# Side-chain changes in a nanobody against a polyketide cyclase/dehydrase

The target was a polyketide cyclase/dehydrase from Actinomycetes: MQTWDGDGLDTFLDSLAEDFRGWEGVRAWHSLCYDLTLSAEHRPGGHVQLTWGIQDRAPSEEWHFATITVHAAGEDMRNLAAEIHTLIAGVAK

The starting binder was this nanobody: QVQLVESGGGSVQAGGSLRLSCAASGNTASFLLRGWFRQGPGKEREGVASIFSIIGSTYYTDSVKGRFTISQDNAKNTIYLQMNSLKPEDTAMYFCAGRLLGRDDYGDDYLYKYWGRGTQVTVSS

Folding the sequences together gives this model.
């Protein structure tokens, strides 16, 4: 097992923060093997709704987790991206 | 090697409280999801509580909502389960589990799953 490098999660979040004016539809990201997923919708009122998912591909033991978070477009999204970058950098050590 | 070690189990009377701890050792910085499962006599293992480390969001099975609280101390690589208002039906072996995102030898990421050996909780009437 080698250290995970984030598979571009931090850059995906940066791109959402750059588009603070909004976008149509759902933007999605996933880890290389789809075990971690993220989808993003820009909602009226300048908010981004993120849907996080953790999937279990092992057939005998399932542990799924899903949650929804809401962030103000712009600054809150930039702060989240920075937090994720810090997390990934700590993992790489 | 990643290891999860539970502690804090024991016997209590109904209405009592216990706090379980699960310390992680090894290269554990990338745990994305940690939680507690339990297996009661003659029952299948069931999820009890989970915490998503990135955001701090939690999940609880319905039978423990309002009574159990999962928390994490990332500086200690430890999660906790505070169990209040315990009932005899909470009697079970409690297991710590974690999902760790890593890379295999082929460069693909995997969300690896680790289990502790369990700690017994017994709640008497």
């Amino acid at each position: 097992m080698q250290t995970w490098d984030g598979d571009g999660l931090d850059t995906f979040l940066d791109s959402l923060a750059e588009d603070f004016r909004g976008w149509e539809g759902v933007r999605a990201w996933h880890s290389l093997c789809y075990d971690l997923t993220l989808s993003a919708e820009h909602r009226p009122g300048g908010h981004v709704q993120l849907t996080w998912g953790i999937q279990d591909r092992a057939p005998s033991e399932e542990w799924h987790f899903a949650t929804i978070t809401v962030h103000a477009a712009g600054e809150d999204m930039r702060n989240l991206a920075a937090e994720i970058h810090t997390l990934i950098a700590g993992v790489a050590k | 090697q990643v290891q999860l070690v539970e502690s804090g189990g024991g016997s209590v009377q109904a209405g009592g409280s216990l706090r379980l701890s699960c310390a992680a050792s090894g290269n554990t910085a990338s745990f994305l999801l940690r939680g507690w499962f339990r297996q009661g006599p003659g029952k299948e293992r069931e999820g009890v509580a989970s915490i998503f480390s990135i955001i701090g969001s939690t999940y609880y099975t319905d039978s423990v909502k309002g009574r159990f609280t999962i928390s994490q101390d990332n500086a200690k690589n430890t999660i906790y389960l505070q169990m209040n208002s315990l009932k005899p039906e909470d009697t079970a072996m409690y297991f710590c589990a974690g999902r760790l995102l890593g890379r295999d030898d082929y460069g693909d990421d995997y969300l690896y799953k680790y289990w502790g050996r369990g700690t017994q909780v017994t709640v008497s009437s």

The modeled site centered on the target's hydrophobic strand residues Trp52, Ile54, Trp63 and Phe65, covered mainly by the binder's CDR1 and CDR2 loops. CDR3 reached acidic target loops carrying Asp7, Asp35 and Asp56. All structures and binding effects were computed, and none was tested experimentally.

Numbering is sequential along each chain, without an antibody scheme. Changed residues belong to the binder, and their contact partners to the target. The starting design was the first running best.

## Leu33Ser, Ile55Gly and Ser57Pro

Leu33 in CDR1 lay against the target's Ile54, Trp63 and Phe65. In CDR2, Ile55 touched Trp52 and Thr69, and Ser57 hydrogen-bonded to Thr67. The mutant's predicted affinity was far lower. No reliable complex emerged, perhaps because two hydrophobic side chains vanished as proline constrained the backbone.

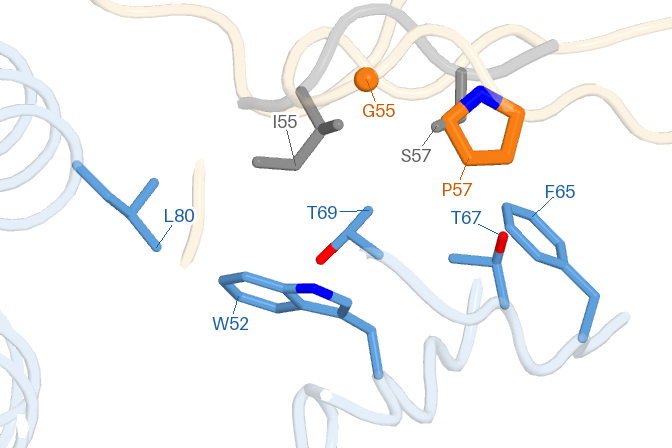
Ser57Pro and Ile55Gly near target Trp52, Thr67 and Thr69, with old side chains gray, new ones orange and target residues blue. Here and below, any dashes link polar atoms that lie close in one sampled model; the discussion ignores those that don't recur across predictions.

## Asp105Ser, Asp109Glu and Tyr112Ser

In CDR3, Asp105 grazed Gln2 and Tyr112 had no lasting partner. Asp109 hydrogen-bonded to Ser31 but sat near the like-charged Asp7. The computed binding call was a gain, making this the running best. In a shifted pose, Glu109 reached Gly8, Trp29 and the Leu9 backbone, though Asp10 lay close. Neither serine made steady contact, so glutamate's longer reach was a plausible, unisolated cause.

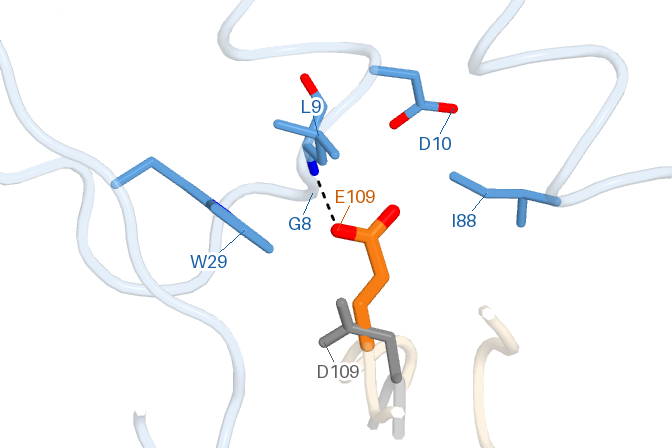
Asp109Glu near target Leu9, Asp10 and Trp29, with the old binder laid onto the new pose.

## Phe52Asp, Glu109Arg and Lys113Glu

Phe52 rested on the target's Trp52, Ile54 and Phe65, Glu109 on Leu9 and Trp29, and Lys113 formed salt bridges with Asp56 and Glu62. Our model estimated that binding diminished sharply, and it could not place the mutant with confidence. Carboxylates facing a hydrophobic patch and an acidic one were likely liabilities.

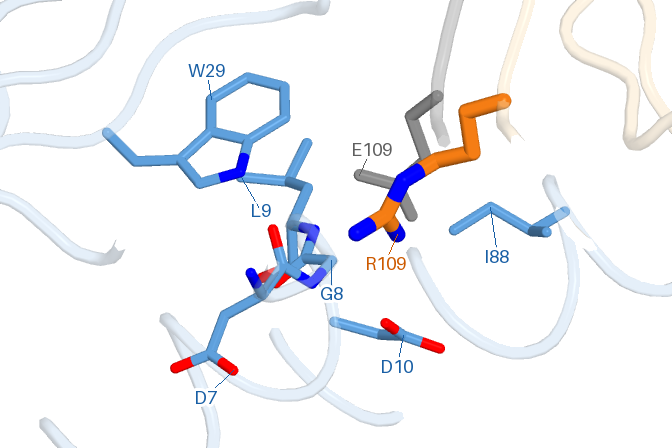
Glu109Arg near target Asp7, Asp10 and Trp29, with the mutant laid onto the earlier pose.

## Leu33Tyr and Leu101Pro

Leu33 occupied the hydrophobic center, and Leu101 in CDR3 touched Ile88. The predicted effect was much weaker binding, with no dependable pose. Tyrosine may have buried an unpaired hydroxyl, or proline may have distorted CDR3.

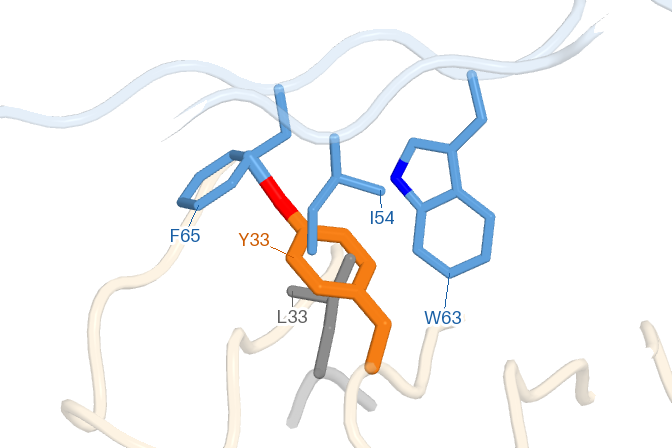
Leu33Tyr near target Ile54, Trp63 and Phe65.

## Gly98His and Glu109Gln

Gly98 in CDR3 brushed Trp63, while Glu109 hydrogen-bonded to the Leu9 backbone. In the model, the changes seemed to hurt. His98 added little, and Gln109 gained Ile88 but lost Leu9. That lost bond may have outweighed relief from repulsion by Asp10.

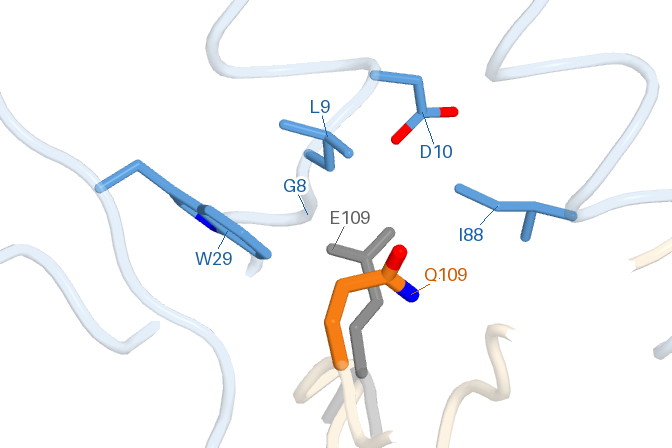
Glu109Gln near target Leu9, Asp10 and Ile88.

## Ser57Thr, Leu101Thr and Asp104Glu

Ser57 touched Thr67, Leu101 met Ile88, and Asp104 skimmed the target's Leu32. The changes yielded a binder predicted to grip far less firmly. The pose moved: Thr57 kept its partner, Thr101 went to Trp4, and Glu104 had none. Losing leucine's hydrophobic contact with Ile88 may have unseated CDR3.

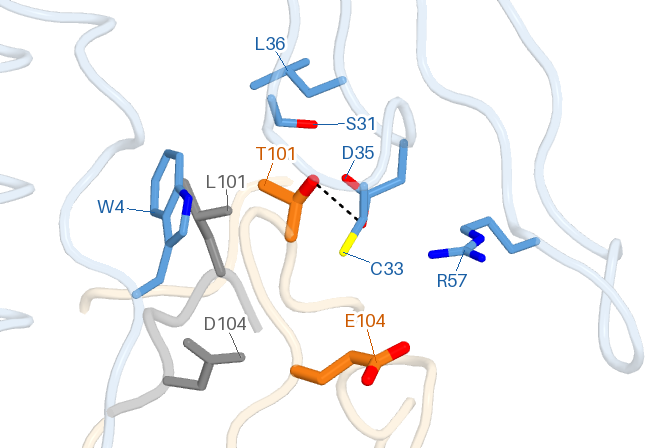
Leu101Thr and Asp104Glu near target Trp4, Asp35 and Leu36, with the old binder laid onto the new pose.

## Leu33Phe and Ser50Met

Leu33 bordered Trp63, to which Ser50 in CDR2 hydrogen-bonded. Seemingly, the mutant's modeled affinity matched that of the running best, which was retained. Phe33 held the target's Ile54 and Phe65, while Met50 covered Trp63 and Phe65. Extra nonpolar packing perhaps offset the missing hydrogen bond.

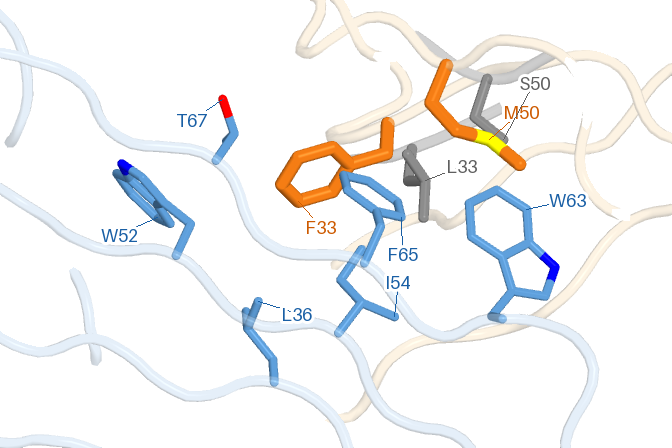
Leu33Phe and Ser50Met near target Ile54, Trp63 and Phe65.

## Phe52Trp, Arg103Asn and Asp108Glu

Phe52 lay on the hydrophobic strands. In CDR3, Arg103 paired with Asp10 and touched Ile88, and Asp108 met the target's Leu32. The computed call was a loss. The new tryptophan kept its predecessor's partners and added Thr67, but the pose shifted, Asn103 moved to Trp4, and Glu108 disengaged. Glu109 also lost its Leu9 bond, suggesting trouble in CDR3.

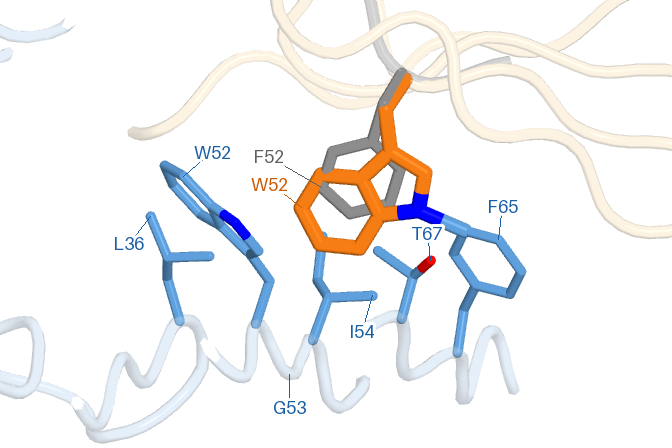
Phe52Trp near target Trp52, Ile54, Phe65 and Thr67.

## Leu32Tyr and Ser50Asp

The binder's Leu32, in CDR1, nestled against Leu36 and Leu87, and Ser50 bonded to Trp63. Our model estimated a severe drop in binding and gave no trustworthy pose. Burying a charge beside Trp63 was probably costly, and tyrosine may have crowded the leucines.

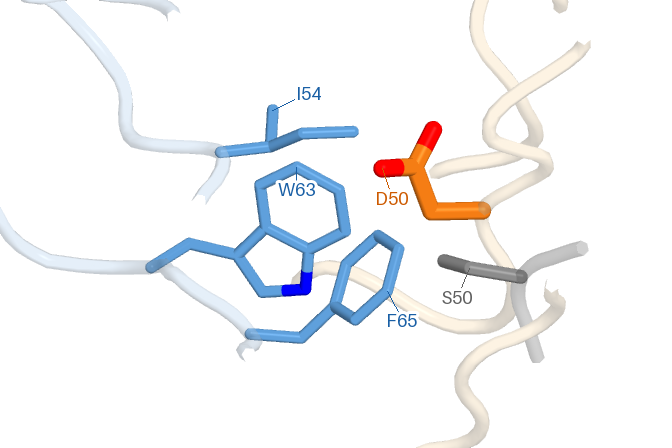
Ser50Asp near target Ile54, Trp63 and Phe65.

## Gly35Ala and Leu111Arg

Gly35 in CDR1 scarcely reached Trp63, and Leu111 in CDR3 leaned on Asp35 and Leu36. The likely effect, as modeled, was weaker binding. Ala35 met Trp63, but the pose shifted, Ser50 lost that tryptophan, and Arg111 found no steady partner. The added methyl may have displaced Ser50, while arginine failed to replace leucine's packing.

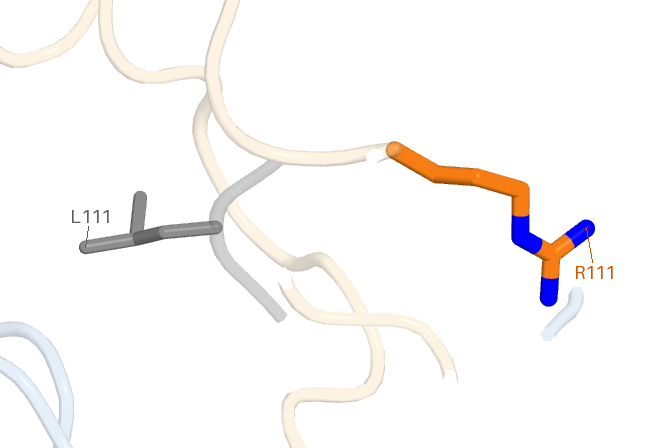
Leu111Arg, with the old binder laid onto the new pose and no target residue close enough to draw.

## Asn27Tyr and Ser57Thr

Asn27 in CDR1 grazed Gly90, and Ser57 touched Thr67. The changes seemed to do nothing to predicted binding and were not kept. Tyr27 only skimmed Gly90 and Ala92, and Thr57 loosened from Thr67, suggesting that both positions were peripheral.

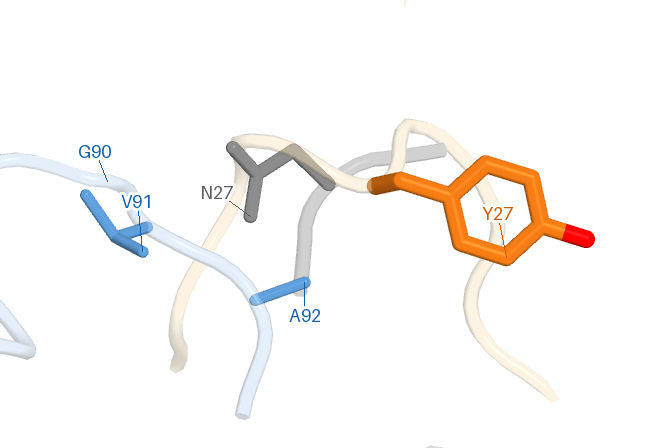
Asn27Tyr near target Gly90, Val91 and Ala92.

## Leu33Lys and Arg99Met

Leu33 sat in the hydrophobic center, while Arg99 in CDR3 touched Trp63 and formed salt bridges with Asp35 and Asp56. The resulting binder was expected to grip less firmly. Lys33 retained only Trp63, and Met99 packed against the target's Ile54 and Trp63 without salt bridges. The charge had probably moved from a complementary setting into an unfavorable one.

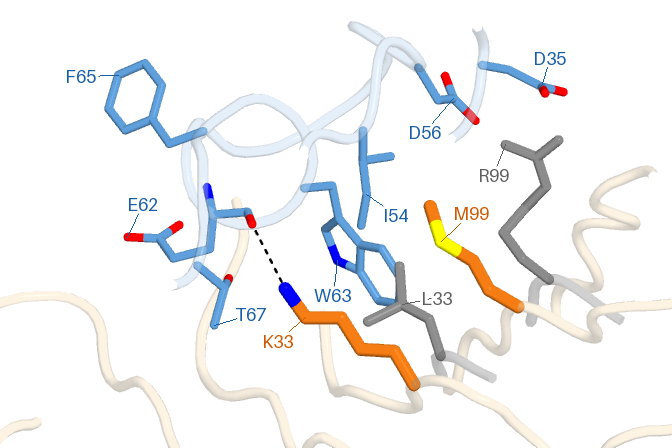
Leu33Lys and Arg99Met near target Asp35, Ile54, Asp56 and Trp63.

## Leu32Arg and Ile55Glu

The binder's Leu32 touched Leu36 and Leu87, and Ile55 touched Trp52 and Thr69. The mutant's computed affinity was much lower, with no credible complex. Both changes put charges on largely nonpolar surfaces, which probably could not compensate for stripping away their water.

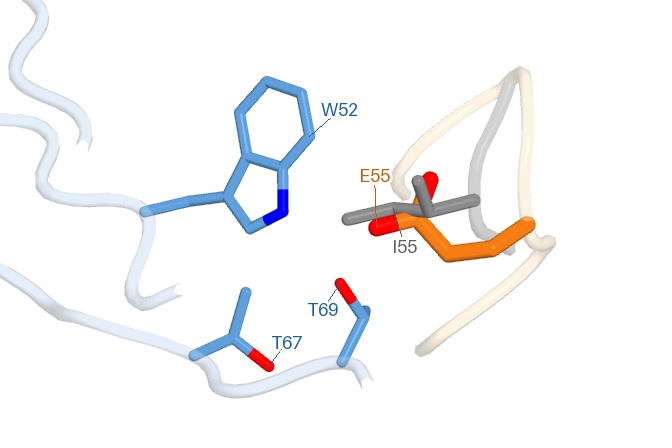
Ile55Glu near target Trp52, Thr67 and Thr69, with the mutant laid onto the earlier pose.

## Leu32His, Gly98Trp and Arg103Gly

The binder's Leu32 met Leu36 and Leu87, Gly98 brushed Trp63, and Arg103 paired with Asp10. The predicted call was essentially no change, so the running best stood. All three new residues made faint contact or none. In a shifted pose, the binder's Ala29 reached Val91 and Ser30 bonded to the Trp4 backbone, possibly compensating.

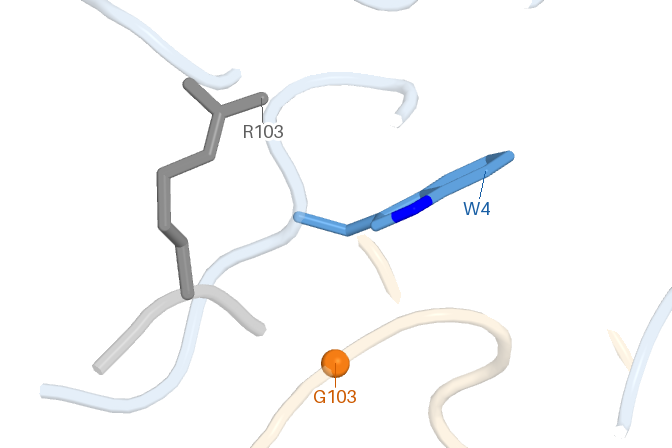
Arg103Gly near target Trp4, with the old binder laid onto the new pose.

## Asn27Glu and Gly98Gln

Asn27 and Gly98 had only glancing contacts with Gly90 and Trp63, respectively. Our model estimated that the changes diminished binding. Glu27 grazed Lys93, Gln98 stayed marginal, and Ser57 left Thr67. These small differences did not clearly explain the result.

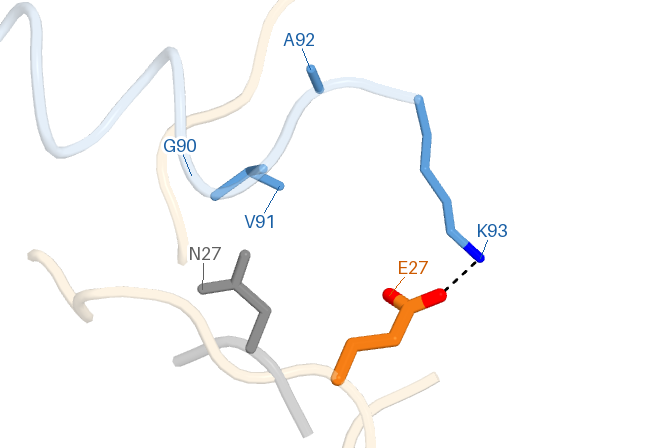
Asn27Glu near target Gly90, Ala92 and Lys93.

## Leu33Asn, Gly98Ser and Leu101Lys

Leu33 touched the target's Ile54, Trp63 and Phe65, Gly98 skimmed Trp63, and Leu101 met Ile88. Binding was predicted to become far weaker. As the pose shifted, Asn33 lost Phe65 and Ser98 stayed marginal. Lys101 moved to Trp4 and paired with Asp35, which Arg99 relinquished. Exchanging salt bridges apparently could not replace two leucines' packing.

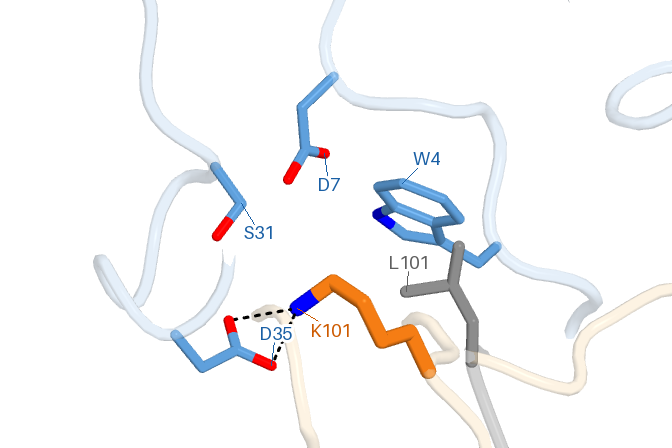
Leu101Lys near target Trp4 and Asp35, with the old binder laid onto the new pose.

## Arg99Lys and Gly102Val

Arg99 engaged Asp35, Asp56 and Trp63, and Gly102 in CDR3 barely reached Val91. The changes seemed to help predicted binding and entered the running best. Lys99 kept Asp56 and Trp63, Val102 touched Ala89, and the backbones of Leu101 and Arg103 hydrogen-bonded to that of Ala89. Branched valine may have steadied the loop for this pairing.

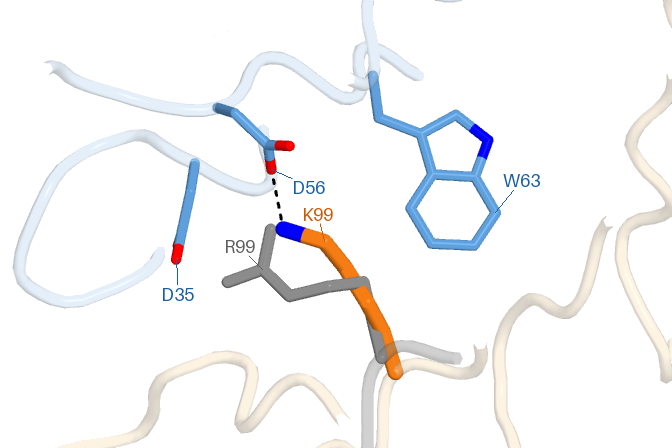
Arg99Lys near target Asp35, Asp56 and Trp63.

## Asp108Tyr and Glu109Tyr

Asp108 touched the target's Leu32, while Glu109 met Gly8, Trp29 and the Leu9 backbone, close to Asp10. The changes yielded a binder predicted to grip more firmly, and it became the running best. Tyr108 covered Gly6, Asp7 and Leu32. Tyr109 spanned Asp7 to Leu9, Trp29 and Ile88, and hydrogen-bonded to Asp10. The rings probably added packing while removing repulsion from an acidic region.

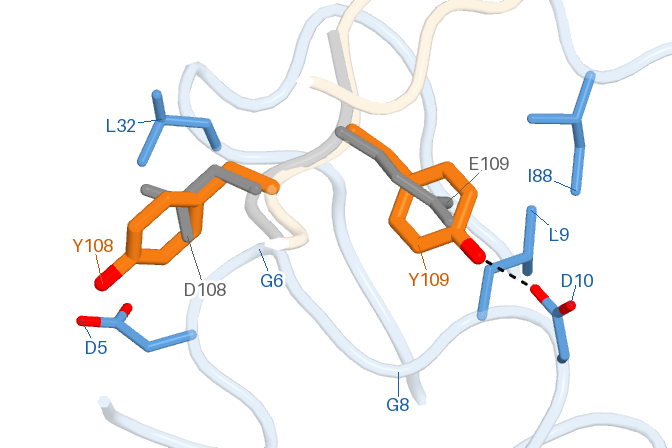
Asp108Tyr and Glu109Tyr near target Gly6, Leu9, Asp10, Leu32 and Ile88.

## Gly98Arg, Tyr108Arg and Leu111Ile

Gly98 brushed Trp63, Tyr108 covered Gly6, Asp7 and the target's Leu32, and Leu111 met Asp35 and Leu36. The mutant's modeled affinity was lower. Ile111 preserved leucine's contacts, but both arginines only grazed the target. At position 108, nearby aspartates apparently offered no substitute for ring packing.

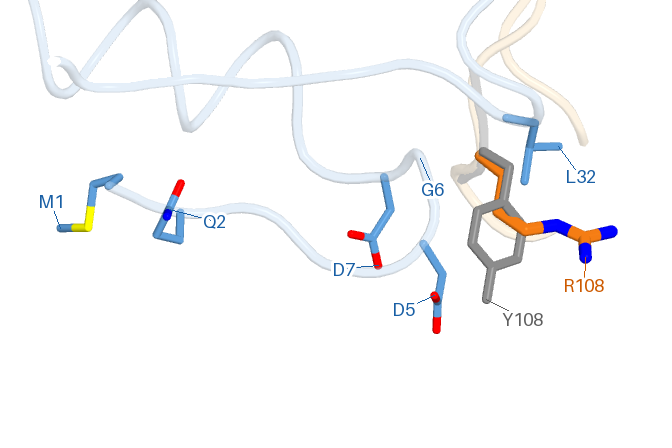
Tyr108Arg near target Asp5, Gly6, Asp7 and Leu32.

## The final design

The overall best was the Asp108Tyr and Glu109Tyr mutant: QVQLVESGGGSVQAGGSLRLSCAASGNTASFLLRGWFRQGPGKEREGVASIFSIIGSTYYTDSVKGRFTISQDNAKNTIYLQMNSLKPEDTAMYFCAGKLLVRDSYGYYYLSKYWGRGTQVTVSS

Relative to the start, it carried Arg99Lys, Gly102Val, Asp105Ser, Asp108Tyr, Asp109Tyr and Tyr112Ser, all in CDR3. Its predicted binding was far stronger, and its interface was modeled with confidence.

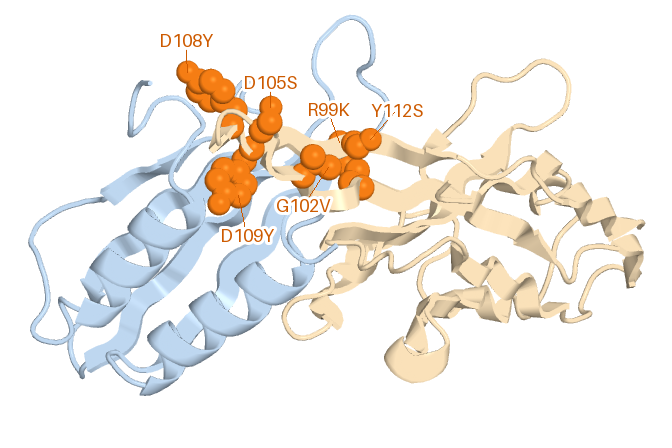
The final complex, with the target pale blue, the binder pale orange and side chains differing from the start as orange spheres.

## What the target wants from a binder

The predictions favored nonpolar side chains at binder positions 33, 52 and 55, over the target's hydrophobic strands, with Ser50 bonding to Trp63. Phe33 with Met50 was tolerated. Leucine suited binder positions 32 and 111, beside Leu36, and position 101, beside Ile88.

Toward the acidic loops, the models favored lysines at 99 and 113 facing Asp56, and tyrosines at 108 and 109, the latter both packing and bonding to Asp10. Valine at 102 accompanied backbone pairing with Ala89.

They disfavored charges on the hydrophobic patch, acid at 113, replacement of Leu101 by proline or polar residues, and arginine in place of packing residues at 108 and 111. No mutant altering Gly98 improved. Because every mutant combined changes, these single-position preferences remained inferences.